# Editing an antibody Fv against a bacterial Roadblock/LAMTOR2 domain-containing protein

Target sequence: MSFEEILQSIVDDCGGGCGAALMGLDGVAIATASPSVGIAADDPLEGDVTNAGIEFGRILVEMTKASDSLGTGPLREAVISLARVTLIFHGVDEELILALALRPDGNLGKARYLIRRNLPGIRAEL

Starting Fv: VH: EVQLVQSGAEVKKPGESLKISCKGSGYKFTTGSIGWVRQMPGKGLEWMGIIYLVIDYTRYSPSFQGQVTISADKSITTAYLQWSSLKASDTAMYYCARRVFLGTTGVFLLWGQGTLVTVSS VL: DIVMTQTPLSSPVTLGQPASISCRSSQSLLNSEGDEALSWLQQRPGQPPRLLIYEASNRASGVPDRFSGSGAGTDFTLKISRVEAEDVGVYYCMQTYQRPYTFGGGTKVEIK

This is the structural model for those sequences.
Amino acid sequence: MSFEEILQSIVDDCGGGCGAALMGLDGVAIATASPSVGIAADDPLEGDVTNAGIEFGRILVEMTKASDSLGTGPLREAVISLARVTLIFHGVDEELILALALRPDGNLGKARYLIRRNLPGIRAEL
Amino acid sequence: EVQLVQSGAEVKKPGESLKISCKGSGYKFTTGSIGWVRQMPGKGLEWMGIIYLVIDYTRYSPSFQGQVTISADKSITTAYLQWSSLKASDTAMYYCARRVFLGTTGVFLLWGQGTLVTVSS
Amino acid sequence: DIVMTQTPLSSPVTLGQPASISCRSSQSLLNSEGDEALSWLQQRPGQPPRLLIYEASNRASGVPDRFSGSGAGTDFTLKISRVEAEDVGVYYCMQTYQRPYTFGGGTKVEIK
Repeated sequence: MSFEEILQSIVDDCGGGCGAALMGLDGVAIATASPSVGIAADDPLEGDVTNAGIEFGRILVEMTKASDSLGTGPLREAVISLARVTLIFHGVDEELILALALRPDGNLGKARYLIRRNLPGIRAEL
Repeated sequence: EVQLVQSGAEVKKPGESLKISCKGSGYKFTTGSIGWVRQMPGKGLEWMGIIYLVIDYTRYSPSFQGQVTISADKSITTAYLQWSSLKASDTAMYYCARRVFLGTTGVFLLWGQGTLVTVSS
Repeated sequence: DIVMTQTPLSSPVTLGQPASISCRSSQSLLNSEGDEALSWLQQRPGQPPRLLIYEASNRASGVPDRFSGSGAGTDFTLKISRVEAEDVGVYYCMQTYQRPYTFGGGTKVEIK
């Protein structure tokens, strides 16, 4: 399966998925997916999570630095609940993250499960 | 047989360009990534950078950023390391190595035989 | 950058005797999955590096069982239970916890 196919399955299957991306912490997008059913009119990211990945990527780097200072290891996962979107960022390797956007009422538990279930398949291609 | 085969030794003068190659065979070339490692005469190992082959995504060690270009041609299963203008301090052995995930960590599992680059006036 | 410090610099060993090589990192190498991002490489004279140990303690395929790795966090050890003539060379630890990936300075194992 391609990265886009994996991301597409996560977005479509998680309940409330708005978009997904595999990307570098420096903001370079590797692969993206938006909902098969179309982009919701009220999606503040317009189906494109990569801008959120760019903006929050700088913050994730700072979180990793803070954790290194404490000796608590690299960032594994961040869940950021905002008024109009929930963002999930998950480490793939030391360079890459998976970003997923959900509606605020989206199924966070299922989304986190689908990400973790697919990490081995993503890593095997890298 | 799974292997990385590098191009032959090079003797160059300062200011010349050079592109050395690393050909993968016996496996699906786009799986994993290719890193480049320098070993200066009588010295240890230094990681230079890496290319993720399936997505053509390249990153460099800060010490080598802007000094070299890492690239690949997937159609002939070959990765490259190149200089636009060599310096005498570039005299070294250069290795390519395939990074794979053997668990949850990336690991440089398979190494090329090395390419000796000599730069002298 | 993560600094990797190896000791000793040179390890002359009588054939058939054990050798022990230490590697210390300037920060923990334990990744978010609970595995150590630490490898050991062997470089025989005139040869490329060869992977011996990954994730601190796992032998790579084809590596004899006289090689073993141990340690966690910042302190790691490579042991050769009985040194053979073919084990002569330089041994490096390498971290892949974060960029830039870094190596220890190397330990030369030689027969005395």

The site on this Roadblock/LAMTOR2 protein combined a hydrophobic patch (F3, I30, L96, L126), acidic residues (D26, D93, E94, E95) and basic ones (R76, R123). The heavy chain, VH, covered the hydrophobic patch, the light chain, VL, reached the arginines, and both met the acidic residues.

Binder residues are marked VH or VL, and each chain is numbered sequentially. All structures and binding outcomes here were computed, and none was tested by experiment.

## 1. VL E33→Q

With VL E33→Q, the modelled interaction got much weaker than in the starting design, which served as the reference. This CDR-L1 glutamate had formed a salt bridge with target R123. Glutamine is similar in size but neutral, which suggested that the charge mattered. The variant could not be placed reliably on the target, so its contacts were unknown.

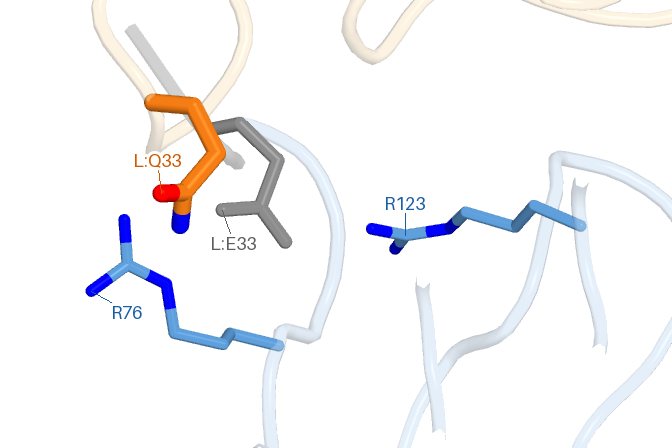
VL E33→Q is overlaid on the reference pose near target R76 and R123, with the old side chain gray, the new one orange and target residues blue. Dashes in these pictures mark polar contacts in a single prediction; the discussion ignores those that don't recur across predictions.

## 2. VH Y57→D

VH Y57→D, in CDR-H2, was predicted to diminish binding sharply. The tyrosine had rested against target L96, whereas the aspartate variant had no dependable binding geometry. Removing the ring and bringing a negative charge near target D26 and E95 may both have hurt.

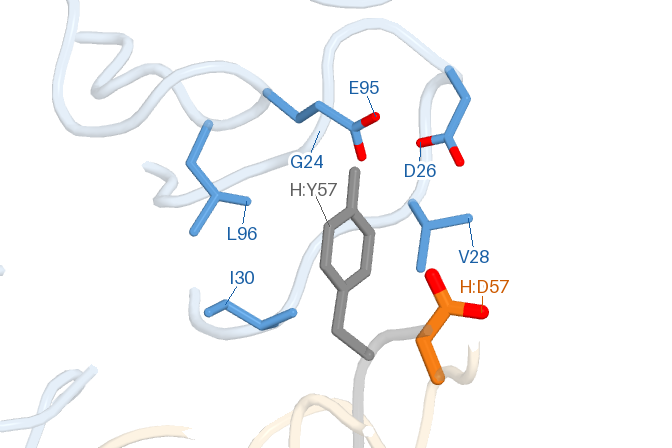
VH Y57→D is shown with target D26, I30, E95 and L96.

## 3. VL L30→T and VL E33→R

Combining VL L30→T with VL E33→R gave a far poorer predicted binder, with an uncertain position on the target. VL L30 had made no consistent contact, while VL E33 had paired with target R123. An arginine would probably repel that partner, in keeping with variant 1, but the effects of these edits could not be separated.

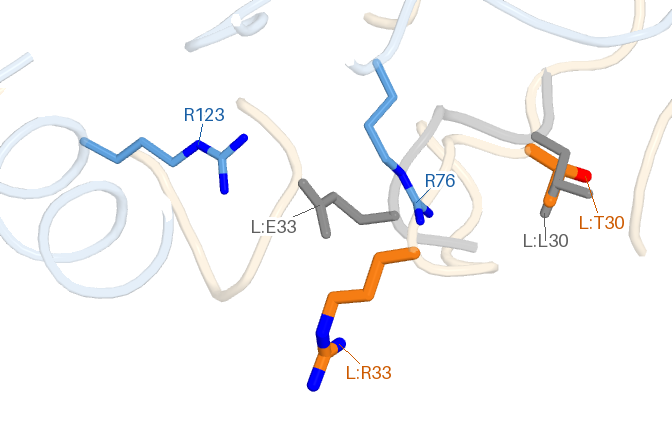
VL L30→T and VL E33→R are overlaid on the reference pose beside target R76 and R123.

## 4. VH V54→M

VH V54→M left predicted binding about the same and was not kept. The CDR-H2 valine had touched target F3; methionine preserved that contact and also reached target E125. A longer, flexible hydrophobic side chain seemed to fit, but the added contact brought no evident benefit.

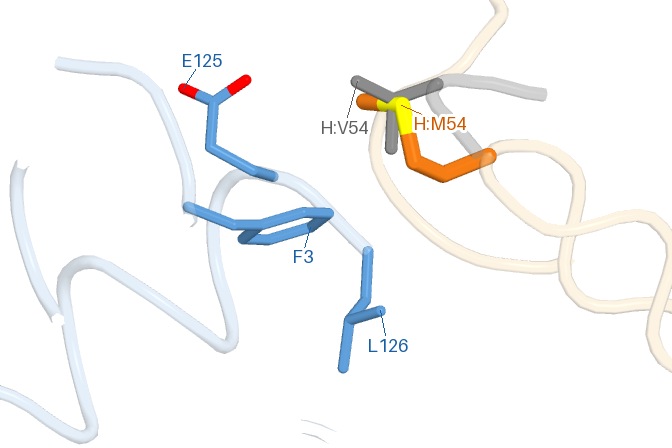
VH V54→M is shown with target F3, E125 and L126.

## 5. VH Y52→P and VL Y101→R

The variant carrying VH Y52→P and VL Y101→R greatly underperformed in silico. VH Y52 had hydrogen-bonded to target D93 and leaned on L126, while VL Y101, in CDR-L3, had lain against target E94 and hydrogen-bonded to it. No trustworthy complex emerged afterward. Proline may have distorted CDR-H2, or arginine may have fitted poorly where a flat ring had been, despite its complementary charge.

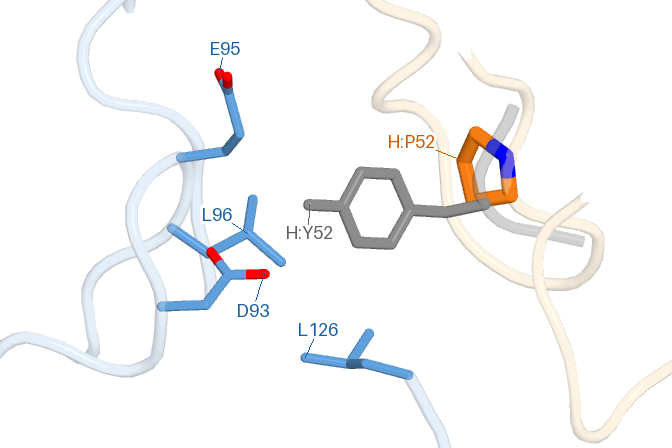
VH Y52→P is overlaid on the reference pose near target D93, E95, L96 and L126.

## 6. VH Y52→F and VH Y57→D

With VH Y52→F and VH Y57→D, the Fv was expected to be a much weaker binder, and its placement was unresolved. Phenylalanine lacked the hydroxyl that had bonded to target D93, and aspartate lacked the ring that had met target L96. Because VH Y57→D had already been very damaging alone, this said little about the hydroxyl.

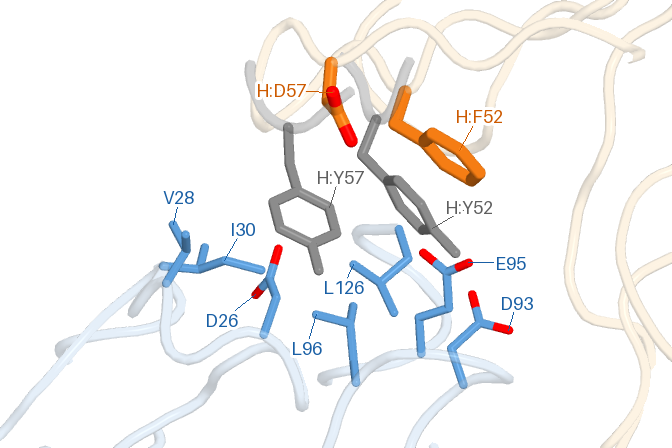
VH Y52→F and VH Y57→D are shown with target D26, D93, E95, L96 and L126.

## 7. VH F101→E and VL N31→F

Together, VH F101→E and VL N31→F made the modelled interaction far weaker, leaving no reliable arrangement to inspect. VH F101, in CDR-H3, had pressed against target D93 and R123; VL N31 had no persistent partner. Glutamate beside target D93 could be repulsive, but a bulky new ring might also have disturbed CDR-L1.

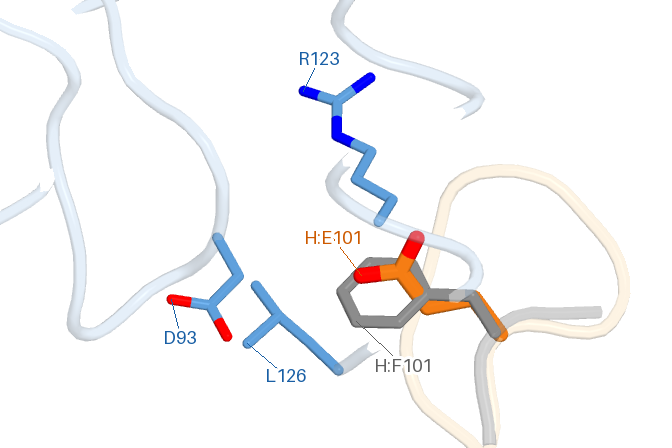
VH F101→E is overlaid on the reference pose beside target D93, R123 and L126.

## 8. VH R99→Y and VL Y101→F

Pairing VH R99→Y with VL Y101→F was predicted to diminish binding severely. The CDR-H3 arginine had formed salt bridges with target D93 and E94, and the VL tyrosine had hydrogen-bonded to target E94. The new contacts could not be trusted, but losing both charge and hydroxyl plausibly left these carboxylates short of partners. Neither edit was tested alone.

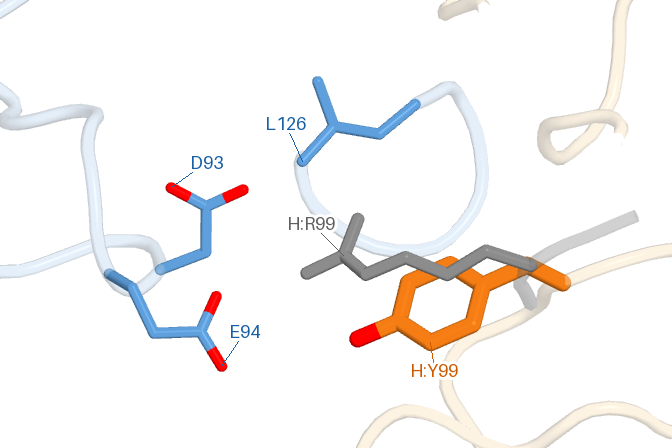
VH R99→Y is shown with target D93, E94 and L126.

## 9. VL S32→Y and VL Y97→L

The variant with VL S32→Y and VL Y97→L outperformed the starting design in silico and became the reference. In CDR-L1, VL Y32 retained serine's packing and backbone hydrogen bond with target R76 and added contact with G91. In CDR-L3, VL L97 sat against target P74, as tyrosine had. Leucine may suit proline's nonpolar ring, but this comparison could not assign the gain to either edit.

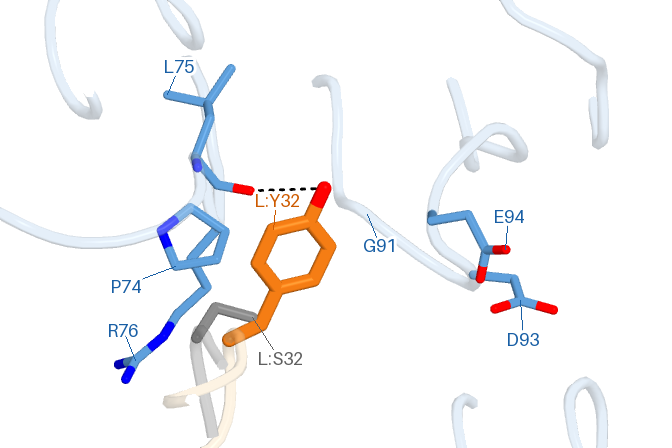
VL S32→Y is shown with target P74, L75, R76 and G91.

## 10. VH R59→G

After VH R59→G, the modelled interaction was essentially unchanged, and the reference kept its arginine. Glycine gave up the CDR-H2 salt bridge to target D26 and made no lasting contact itself. Meanwhile, VH I55 gained contact with target L96, and VH Y57 hydrogen-bonded to target E95. These adjustments may have offset the loss, or the bridge may have contributed little.

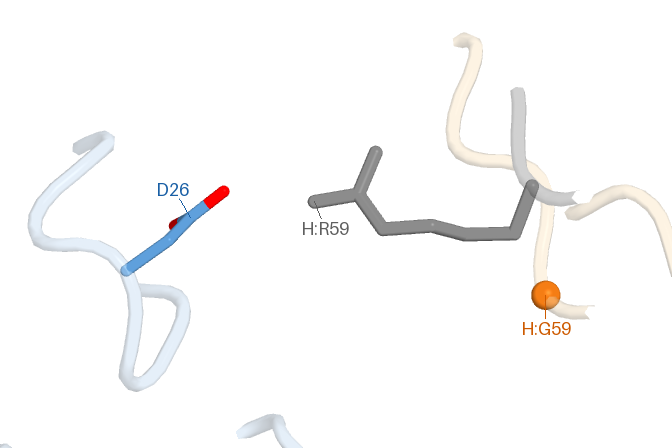
VH R59→G is shown beside target D26.

## 11. VH I55→Y

VH I55→Y was predicted to boost binding and was carried forward. In the reference, this CDR-H2 isoleucine had touched target I30; tyrosine spanned target I30, L96 and L126. Broader coverage of the hydrophobic patch probably outweighed the accompanying loss of the hydrogen bond between VH Y52 and target D93.

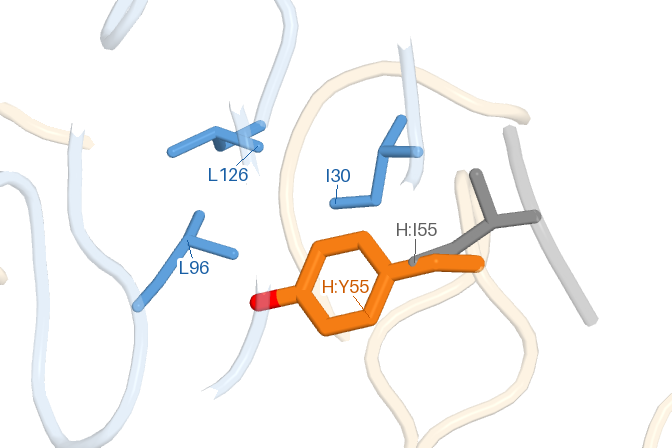
VH I55→Y is shown with target I30, L96 and L126.

## 12. VH V54→I

VH V54→I produced a poorer predicted binder and was dropped. Valine had contacted target F3 and L126, whereas isoleucine met F3 and E125. VH Y55 gained contact with target F3, but a main-chain hydrogen bond between VH G32 and target L126 disappeared. Extra bulk on a branched side chain may have been harder to accommodate than flexible methionine, although methionine was tried in an earlier background.

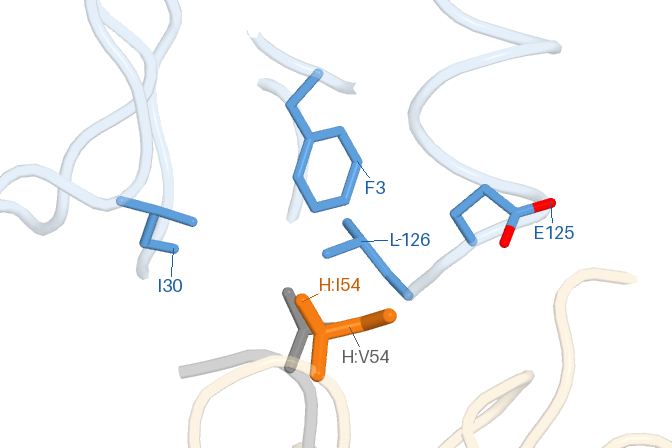
VH V54→I is shown with target F3, I30, E125 and L126.

## 13. VL Y32→S

With the reversion VL Y32→S, the modelled interaction got stronger, and this variant became the reference. By this stage, tyrosine lay against target R76 and hydrogen-bonded to R123. Serine nestled against target P74 and R76 and restored the backbone hydrogen bond to R76, although the bond between VH G32 and target L126 was lost.

The smaller residue may have let CDR-L1 sit closer. The result also hinted that VL Y97→L had driven the gain in variant 9, though the intervening VH edit left that uncertain.

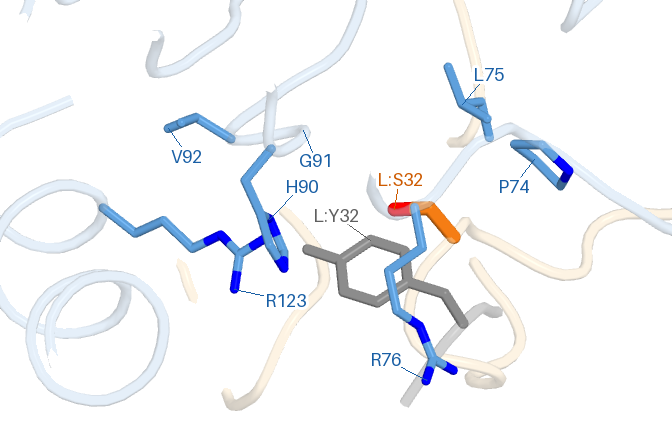
VL Y32→S is shown with target P74, R76, G91 and R123.

## 14. VH Y55→I

The reversion VH Y55→I underperformed the reference in silico, so tyrosine stayed. The ring had contacted target I30 and L126, while isoleucine reached only I30. VH Y52 regained its hydrogen bond to target D93 and its contact with L126, apparently without making up the difference. As in variant 11, the predictions preferred the larger aromatic side chain.

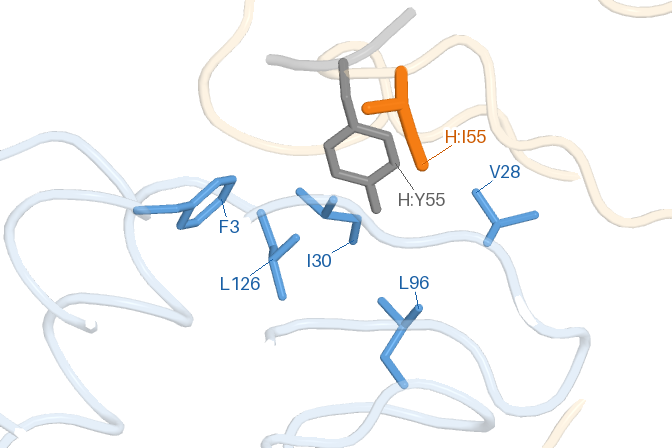
VH Y55→I is shown with target F3, I30, L96 and L126.

## 15. VH T31→L

With VH T31→L, in CDR-H1, the Fv was expected to be a far weaker binder, and the edit was not retained. Threonine had only grazed target A124 and E125. Leucine packed against target E125, and VH Y55 picked up target F3, so the contacts did not explain the decline. Crowding a charged residue with a nonpolar group was one possible cost.

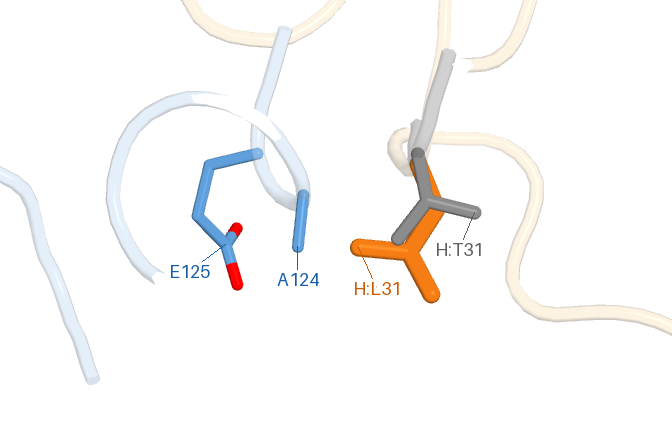
VH T31→L is shown beside target A124 and E125.

## What this target wants from a binder

The best design was variant 13, which differed from the start by VH I55→Y and VL Y97→L. It was a far better predicted binder than the starting Fv, although its interface was modelled with only moderate confidence.

Final Fv: VH: EVQLVQSGAEVKKPGESLKISCKGSGYKFTTGSIGWVRQMPGKGLEWMGIIYLVYDYTRYSPSFQGQVTISADKSITTAYLQWSSLKASDTAMYYCARRVFLGTTGVFLLWGQGTLVTVSS VL: DIVMTQTPLSSPVTLGQPASISCRSSQSLLNSEGDEALSWLQQRPGQPPRLLIYEASNRASGVPDRFSGSGAGTDFTLKISRVEAEDVGVYYCMQTLQRPYTFGGGTKVEIK

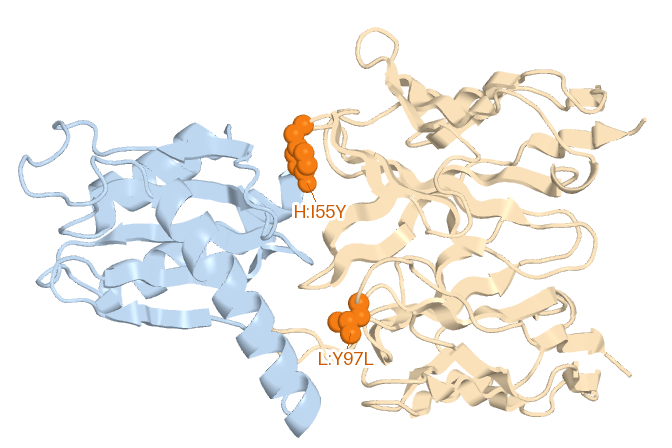
The final complex is shown with the target pale blue, the binder pale orange and the side chains that differ from the start as orange spheres.

The predictions favored complementary charges. Acidic VL E33 paired with target R116 and R123 in the final model, and even its neutral counterpart had been very costly. Target D93, E94 and E95 were met by arginines at VH 99 and VL 99 and the hydroxyl of VL Y101, with aromatic VH F101 alongside. Support for those residues was less direct, resting on contacts or paired edits. The salt bridge from VH R59 appeared dispensable.

Over the hydrophobic patch, the predictions favored tyrosine at VH 55 beside valine at VH 54, where methionine was also tolerated. Near target P74 and R76, they favored a small serine at VL 32 and, less certainly, leucine at VL 97.

They argued against removing the negative charge at VL 33 and against aspartate at VH 57, isoleucine at VH 54 or leucine at VH 31. Added contact alone was an unreliable guide to predicted binding.